# Reading mutations in a minibinder against a general stress protein

The target is a general stress protein from Bacillaceae.

Target sequence: MSLIQLQNEQDWNLVKEQKKRLIIMKNSTTCPVSHEAFKEYQKFASENEEETLYYLNVQDSRPLSNLIADQTGVKHESPQVLIFEDDTVVWHDSHWNITNKKLTQANEKTKA

Starting binder: EDYDEALERRLVAGYGGDDPILLRYLRIFKRRFRRLVRRRGIRSRRRIRRLYRRALRLFIMQMRFLRENGREPNQDMLEDLDDQMEWIMRQ

A model of the two together, with the target as the first chain:
Amino acid sequence: MSLIQLQNEQDWNLVKEQKKRLIIMKNSTTCPVSHEAFKEYQKFASENEEETLYYLNVQDSRPLSNLIADQTGVKHESPQVLIFEDDTVVWHDSHWNITNKKLTQANEKTKA
Amino acid sequence: EDYDEALERRLVAGYGGDDPILLRYLRIFKRRFRRLVRRRGIRSRRRIRRLYRRALRLFIMQMRFLRENGREPNQDMLEDLDDQMEWIMRQ
């Protein structure tokens, strides 16, 4: 199981070039809602060990967070999870909707 | 302006009452809440009060979170707060 922090555009470009499918969370370290969502994301990661999951902390990586919003047309939120297939966002959700159950359902529904 | 003064007083007392940082940010929270309500065109007093109660509880929760982690309120907290309030109003 891997939960990997991305810091900048270079990290993001590398991952996009290497992966057809991506799951990434925008996390905020000053937000209790994000804290709870990150716990759910970690639980999801532990139950889906074949997946490599990514995250960014907005406090460290706000330019990257904004770049992703610009590239995708999905408004920046934190907490927020996005699932990509072939550079296209196929699912996203935010705030209290980020639970292990919903992440599992989204992962199953979006797999080819 | 004072959508639920009784709840506000109760939550402020539960937080610790006289904390000048809490009171300062409570005023900021209320201004931001009012601005978002106006921007979204929400006019029902009952709906505004219901949203305020939810937003106020989140504000207090966020202030507690920062305090428990030895952190002061800042711009990131205010942006988190706006995001949470917009999400609540969207539901």

All structures here are computed, and every verdict comes from how the modelled interface is rated, with no affinity measured.

## 1. p.Glu86Asp

Binder Glu86, on helix 4, forms a salt bridge with target Lys75, and p.Glu86Asp shortens it by one carbon. The mutation is predicted to be neutral, so the starting design stays. Aspartate keeps the bridge, probably because a flexible lysine can adjust to a shorter partner.

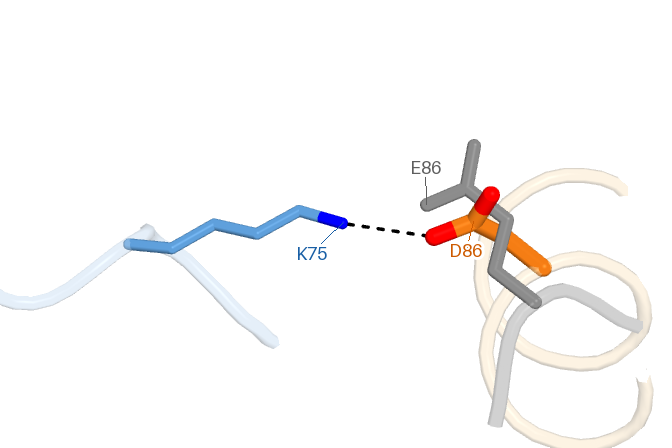
Binder p.Glu86Asp beside target Lys75, with the old side chain in gray, the new one in orange and the target's residues in blue. Dashes in these pictures mark polar contacts in a single prediction; the text goes by what most predictions agree on, which may be fewer bonds.

## 2. p.Glu86Gln

This candidate replaces the same acid, the partner of target Lys75, with an uncharged amide through p.Glu86Gln. Again there is no predicted gain or loss, and Glu86 remains. A hydrogen bond to Lys75 takes the place of the salt bridge, suggesting that a polar partner is enough here.

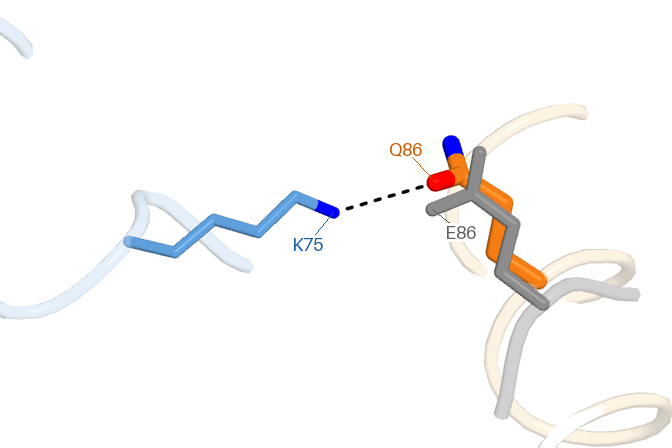
Binder p.Glu86Gln near target Lys75.

## 3. p.Phe65Ile

On binder helix 3, Phe65 lies against target Thr30, Cys31, Pro32 and His35. The mutation p.Phe65Ile trades its ring for a smaller, branched side chain. It is predicted to be deleterious and is dropped. The binder can no longer be placed reliably on the target. Isoleucine is still hydrophobic, so the missing ingredient is probably the reach and flat face of the ring.

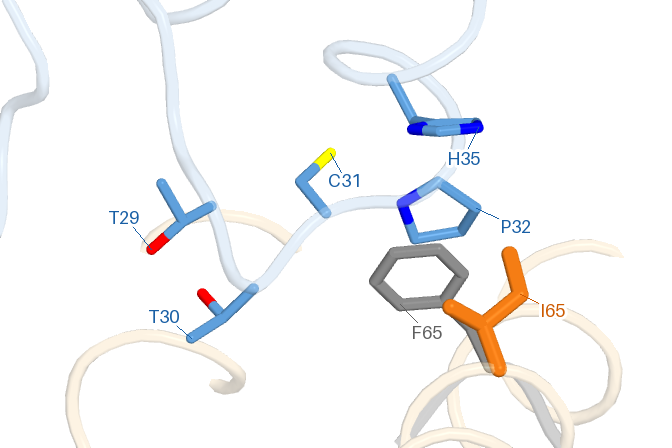
Binder p.Phe65Ile, laid onto the earlier design's pose, with target Thr30, Cys31, Pro32 and His35.

## 4. p.Gln84Asn

Binder Gln84, on helix 4, rests against target Val33 and His95 and hydrogen-bonds to the histidine. Shortening it with p.Gln84Asn brings a predicted gain, and this becomes the best design so far.

Asn84 keeps the hydrogen bond but gives up the packing. Elsewhere, binder Leu58 meets target Trp96, and binder Asp83 hydrogen-bonds to the backbone of target Ser78, although it also approaches the like-charged target Glu77. The shorter amide may let the surrounding surfaces settle closer together.

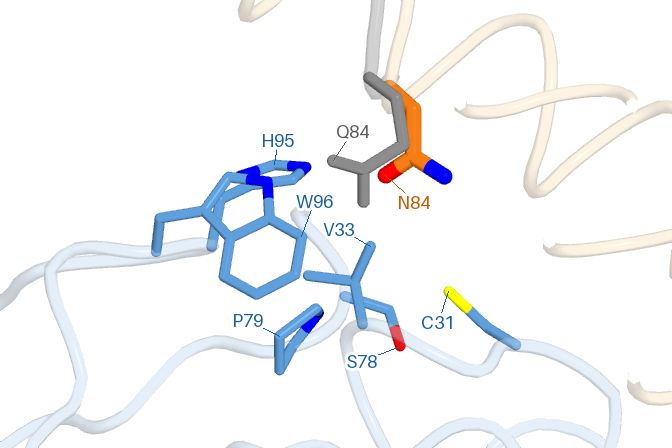
Binder p.Gln84Asn among target Val33, Ser78, His95 and Trp96.

## 5. p.Arg71Ile

From a binder loop, Arg71 donates a hydrogen bond to the backbone of target Thr29. The hydrophobic replacement p.Arg71Ile is predicted to be beneficial and is carried forward. Ile71 only grazes target Thr29 and Thr30, so the contacts do not explain the gain. A modest nonpolar side chain may suit this loop better than a long, charged one.

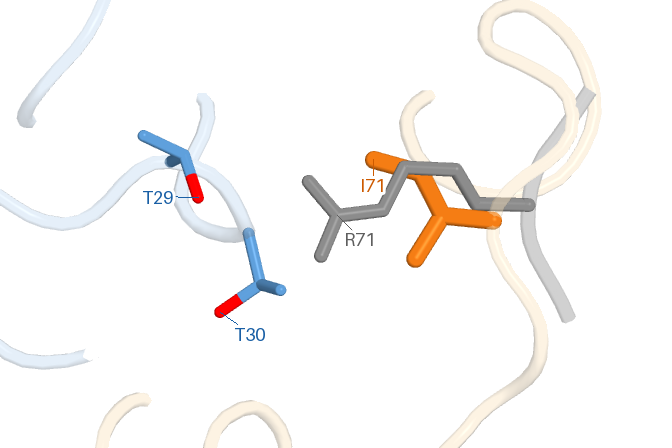
Binder p.Arg71Ile next to target Thr29 and Thr30.

## 6. p.Ile71Asn

With p.Ile71Asn, the binder residue that brushes target Thr29 and Thr30 becomes polar at a similar size. The result is a predicted loss, so Ile71 stays. Asn71 makes no lasting contact, and binder Gln62 loses a hydrogen bond to the backbone of target Thr30. Nonpolar character at position 71 may help keep this edge of the binder seated.

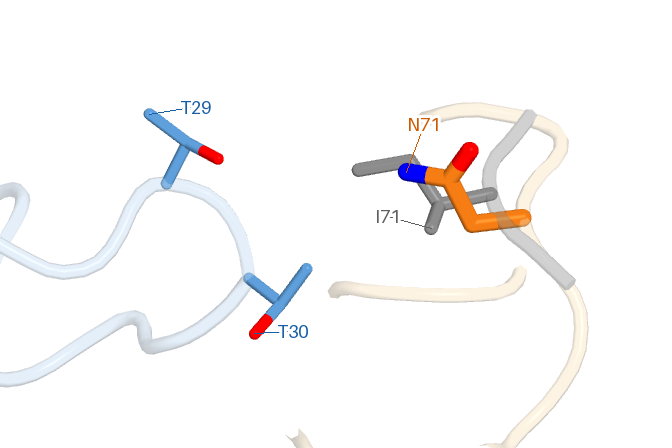
Binder p.Ile71Asn with target Thr29 and Thr30.

## 7. p.Gln62Glu and p.Leu66Ala

Two residues on binder helix 3 change together. Gln62 hydrogen-bonds to the backbone of target Thr30 and touches target Pro32, while Leu66 leans on Thr30. The candidate carrying p.Gln62Glu and p.Leu66Ala is predicted to be strongly deleterious and is discarded.

No dependable binding arrangement emerges. Glutamate brings a charge and cannot donate a hydrogen bond, and alanine removes most of a hydrophobic side chain. Either could be responsible, and the pair cannot tell us which.

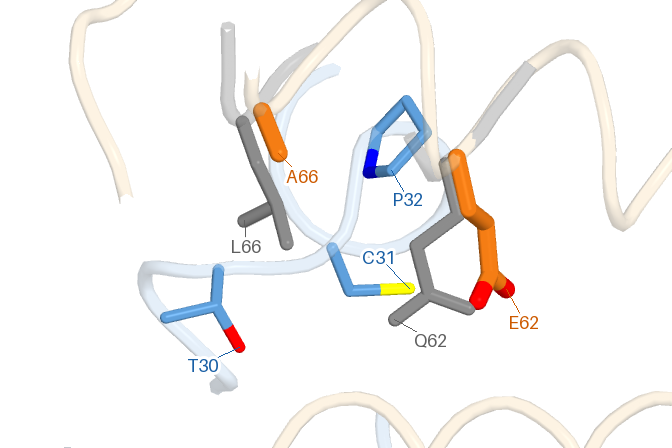
Binder p.Gln62Glu and p.Leu66Ala facing target Thr30, Cys31 and Pro32.

## 8. p.Trp87Ile

Trp87, on binder helix 4, hydrogen-bonds to target Ser94 and nestles against target His95 and Trp96. Replacing it through p.Trp87Ile causes a large predicted loss, and tryptophan is retained. The model is left unsure where the binder sits. Isoleucine has neither the broad ring nor the hydrogen-bond donor, and this aromatic patch probably depends on one or both.

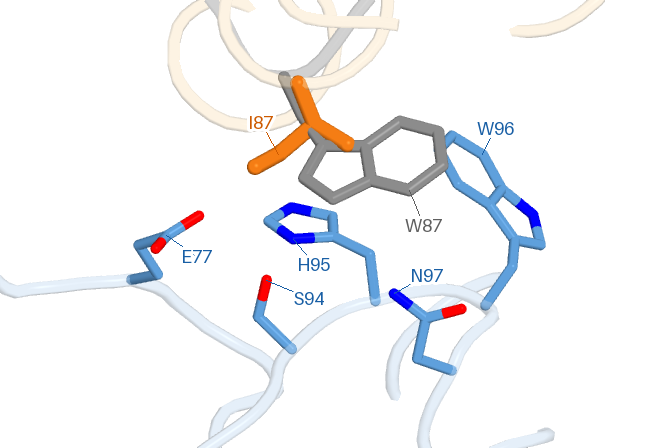
Binder p.Trp87Ile at target Ser94, His95 and Trp96.

## 9. p.Gln62Ser

Binder Gln62, which touches target Pro32 and bonds to the backbone of target Thr30, now changes alone, through p.Gln62Ser. This is predicted to be beneficial, making the candidate the best design so far. Ser62 keeps the Pro32 contact without the hydrogen bond, and binder Ile88 now reaches target Trp96. As at position 84, a smaller polar residue may allow a closer fit overall.

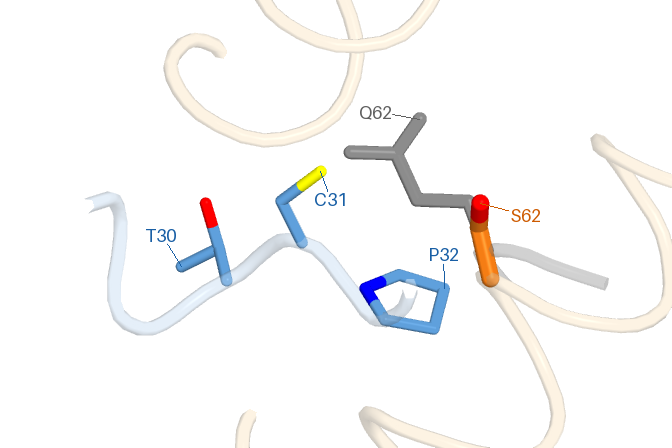
Binder p.Gln62Ser beside target Thr30, Cys31 and Pro32.

## 10. p.Ile71Met

Binder Ile71 now skims only target Thr29, and p.Ile71Met makes it longer and more flexible. The change is predicted to be neutral and is not adopted. Methionine makes the same faint contact. With both residues faring better than arginine or asparagine appear to, hydrophobicity seems to matter more here than exact shape.

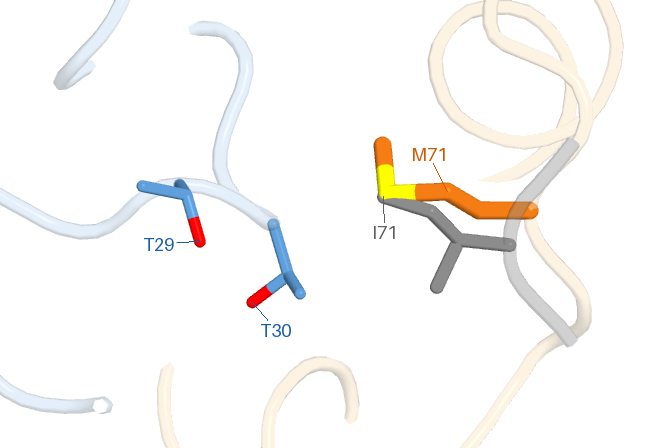
Binder p.Ile71Met near target Thr29 and Thr30.

## 11. p.Ile88Phe

On binder helix 4, Ile88 sits against target Trp96, and p.Ile88Phe puts an aromatic ring there. The prediction is essentially unchanged, so Ile88 stays. Phe88 also contacts Trp96, but binder Trp87 loses its hydrogen bond to target Ser94. Any benefit from the larger ring may be offset by disturbing its neighbor.

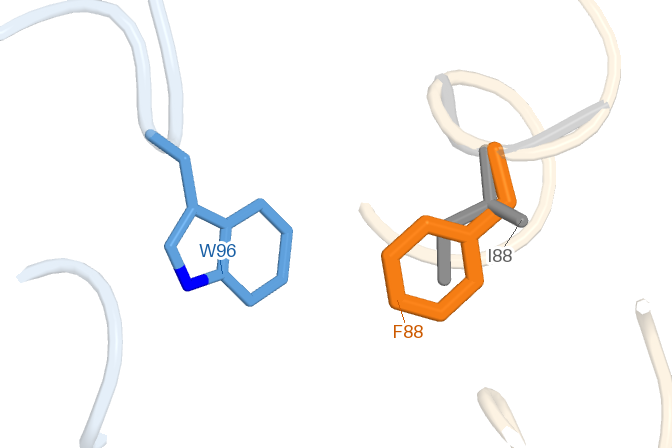
Binder p.Ile88Phe against target Trp96.

## 12. p.Pro20Glu and p.Asn69Arg

Neither binder Pro20, on helix 2, nor Asn69, on helix 3, has a persistent contact with the target. Together, p.Pro20Glu and p.Asn69Arg give a predicted gain, and both are carried forward.

Glu20 still makes no regular contact, and Arg69 only brushes target His35, so the interface offers little explanation. An effect on the binder's own helices is possible, but neither mutation can be credited alone.

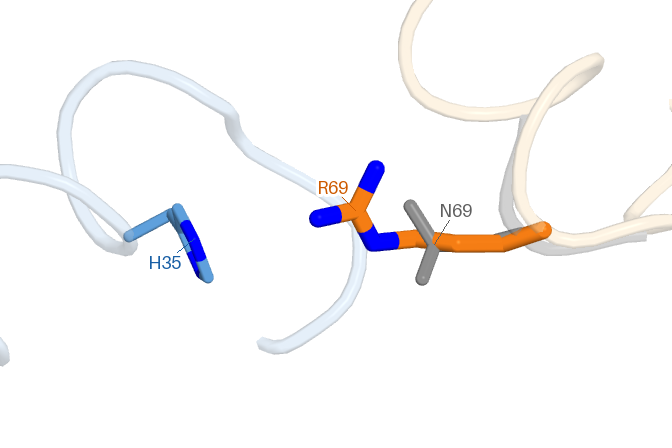
Binder p.Asn69Arg near target His35.

## 13. p.Leu58Phe and p.Asp83Asn

Leu58, on binder helix 3, touches target Trp96. Asp83, on helix 4, hydrogen-bonds to target His95 and the Ser78 backbone while lying against the like-charged target Glu77. Combining p.Leu58Phe with p.Asp83Asn is predicted to be neutral, and neither is kept.

Phe58 shifts to target Cys31, Pro32 and Val33. Asn83 removes the charge conflict and adds hydrogen bonds to target Glu77 and the His76 backbone. Binder Asp76 also gains a contact with target Gln59, and binder Asp80 one with the Cys31 backbone. However, binder Asn84 loses the packing it has by now acquired on target Val33 and Trp96, and binder Ile88 leaves Trp96. The gains and losses may cancel.

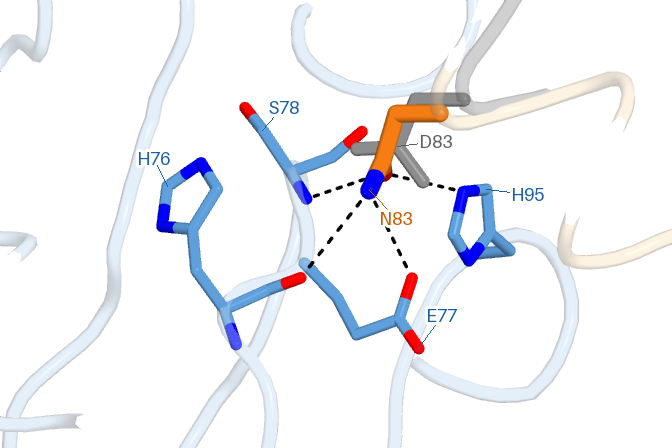
Binder p.Asp83Asn among target His76, Glu77, Ser78 and His95.

## 14. p.Trp87Leu

The mutation p.Trp87Leu replaces the binder ring that engages target Ser94, His95 and Trp96 with leucine, a good helix former. It is predicted to be strongly deleterious, so Trp87 remains. As with isoleucine, the binder has no reliable placement. This suggests that the problem is the loss of the indole itself, whatever the branching of its replacement.

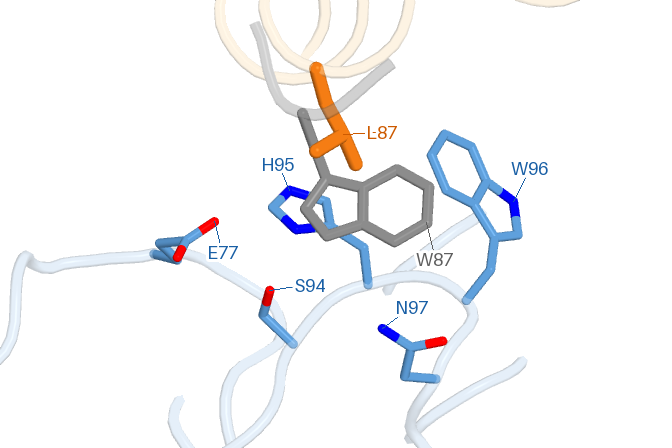
Binder p.Trp87Leu with target Ser94, His95 and Trp96.

## 15. p.Glu86Asp

Binder Glu86 still pairs with target Lys75, and p.Glu86Asp is now applied to the best design so far. Once more it is predicted to be neutral, and glutamate stays. The salt bridge survives, so the tolerance for a shorter acid seems to hold despite the changes elsewhere.

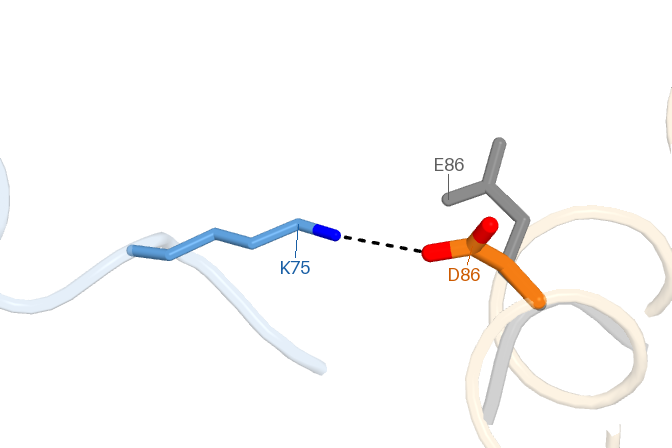
Binder p.Glu86Asp opposite target Lys75.

## 16. p.Asn74Thr

Asn74, in the binder loop before helix 4, makes only glancing contact with target Thr30. The mutation p.Asn74Thr produces a large predicted loss and is set aside. Thr74 has no stable contact, and binder Asp76 also slips off Thr30. These changes seem small for such a drop. Asparagine often shapes turns and caps helices, so it may be positioning the start of helix 4.

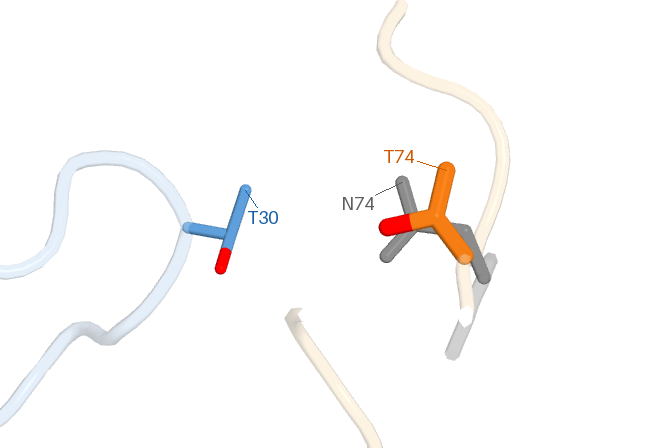
Binder p.Asn74Thr beside target Thr30.

## 17. p.Asn84Pro and p.Arg90Glu

On binder helix 4, Asn84 rests on target Val33 and Trp96, while Arg90 forms a salt bridge with target Glu77 close to the like-charged target Lys75. The combination of p.Asn84Pro and p.Arg90Glu is predicted to be strongly deleterious, and neither is adopted.

Pro84 touches target His95 and Trp96, and Glu90 merely grazes Lys75, with no bridge to Glu77. Binder Asp76 and Glu79 both lose their salt bridges to target Arg62, and Asp76 leaves target Thr30. Proline could distort the helix, and the charge reversal could also cost, but their effects cannot be separated.

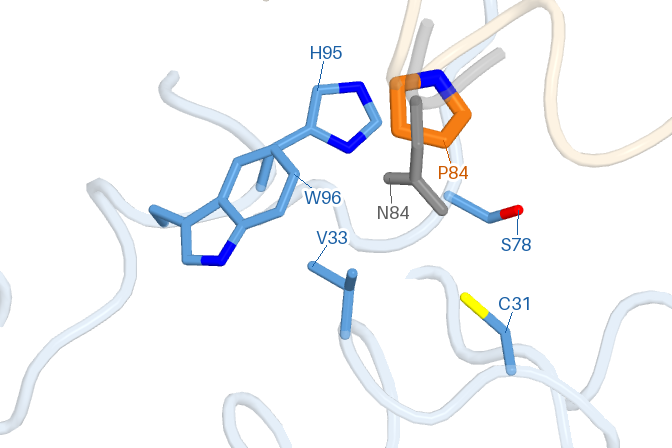
Binder p.Asn84Pro among target Val33, His95 and Trp96.

## The final design

The best design overall is candidate 12, which carries p.Pro20Glu, p.Gln62Ser, p.Asn69Arg, p.Arg71Ile and p.Gln84Asn. It shows a large predicted gain over the start, and its interface is modelled with confidence.

Final binder: EDYDEALERRLVAGYGGDDEILLRYLRIFKRRFRRLVRRRGIRSRRRIRRLYRRALRLFIMSMRFLRERGIEPNQDMLEDLDDNMEWIMRQ

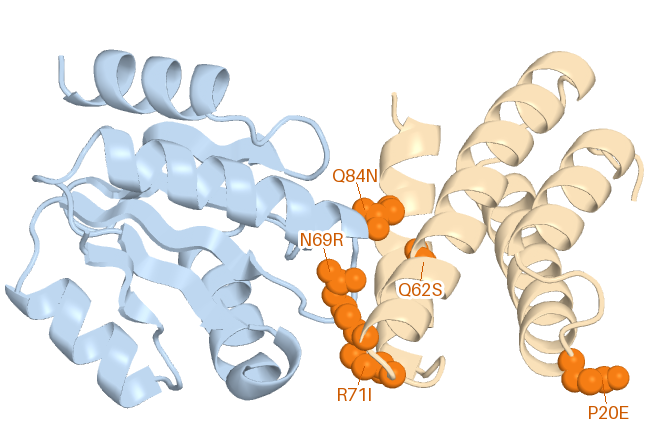
The whole final complex, with the target in pale blue, the binder in pale orange and the side chains that differ from the start as orange spheres.

## What this target wants from a binder

The predictions favor two aromatic anchors on the binder. Phe65 covers target Thr30, Cys31, Pro32 and His35, flanked by binder Met61 and Leu66. Trp87 engages target Ser94, His95 and Trp96, with binder Leu58 and Ile88 adding hydrophobic contact on Trp96. Around these anchors, the models prefer small polar residues at binder positions 62 and 84, a nonpolar residue at 71 and asparagine at 74.

Polar contacts complete the modelled interface, though most are not tested singly. Binder Asp76 and Glu79 pair with target Arg62, and binder Arg90 with target Glu77. Binder Asp80 hydrogen-bonds to target Ser28 and Thr30, and binder Asp83 to target Ser78 and His95. Binder position 86, facing target Lys75, accepts either acid or glutamine.

The predictions argue against aliphatic replacements for either anchor, asparagine at 71 and threonine at 74. They also disfavor glutamate at 62 combined with alanine at 66, and proline at 84 combined with glutamate at 90.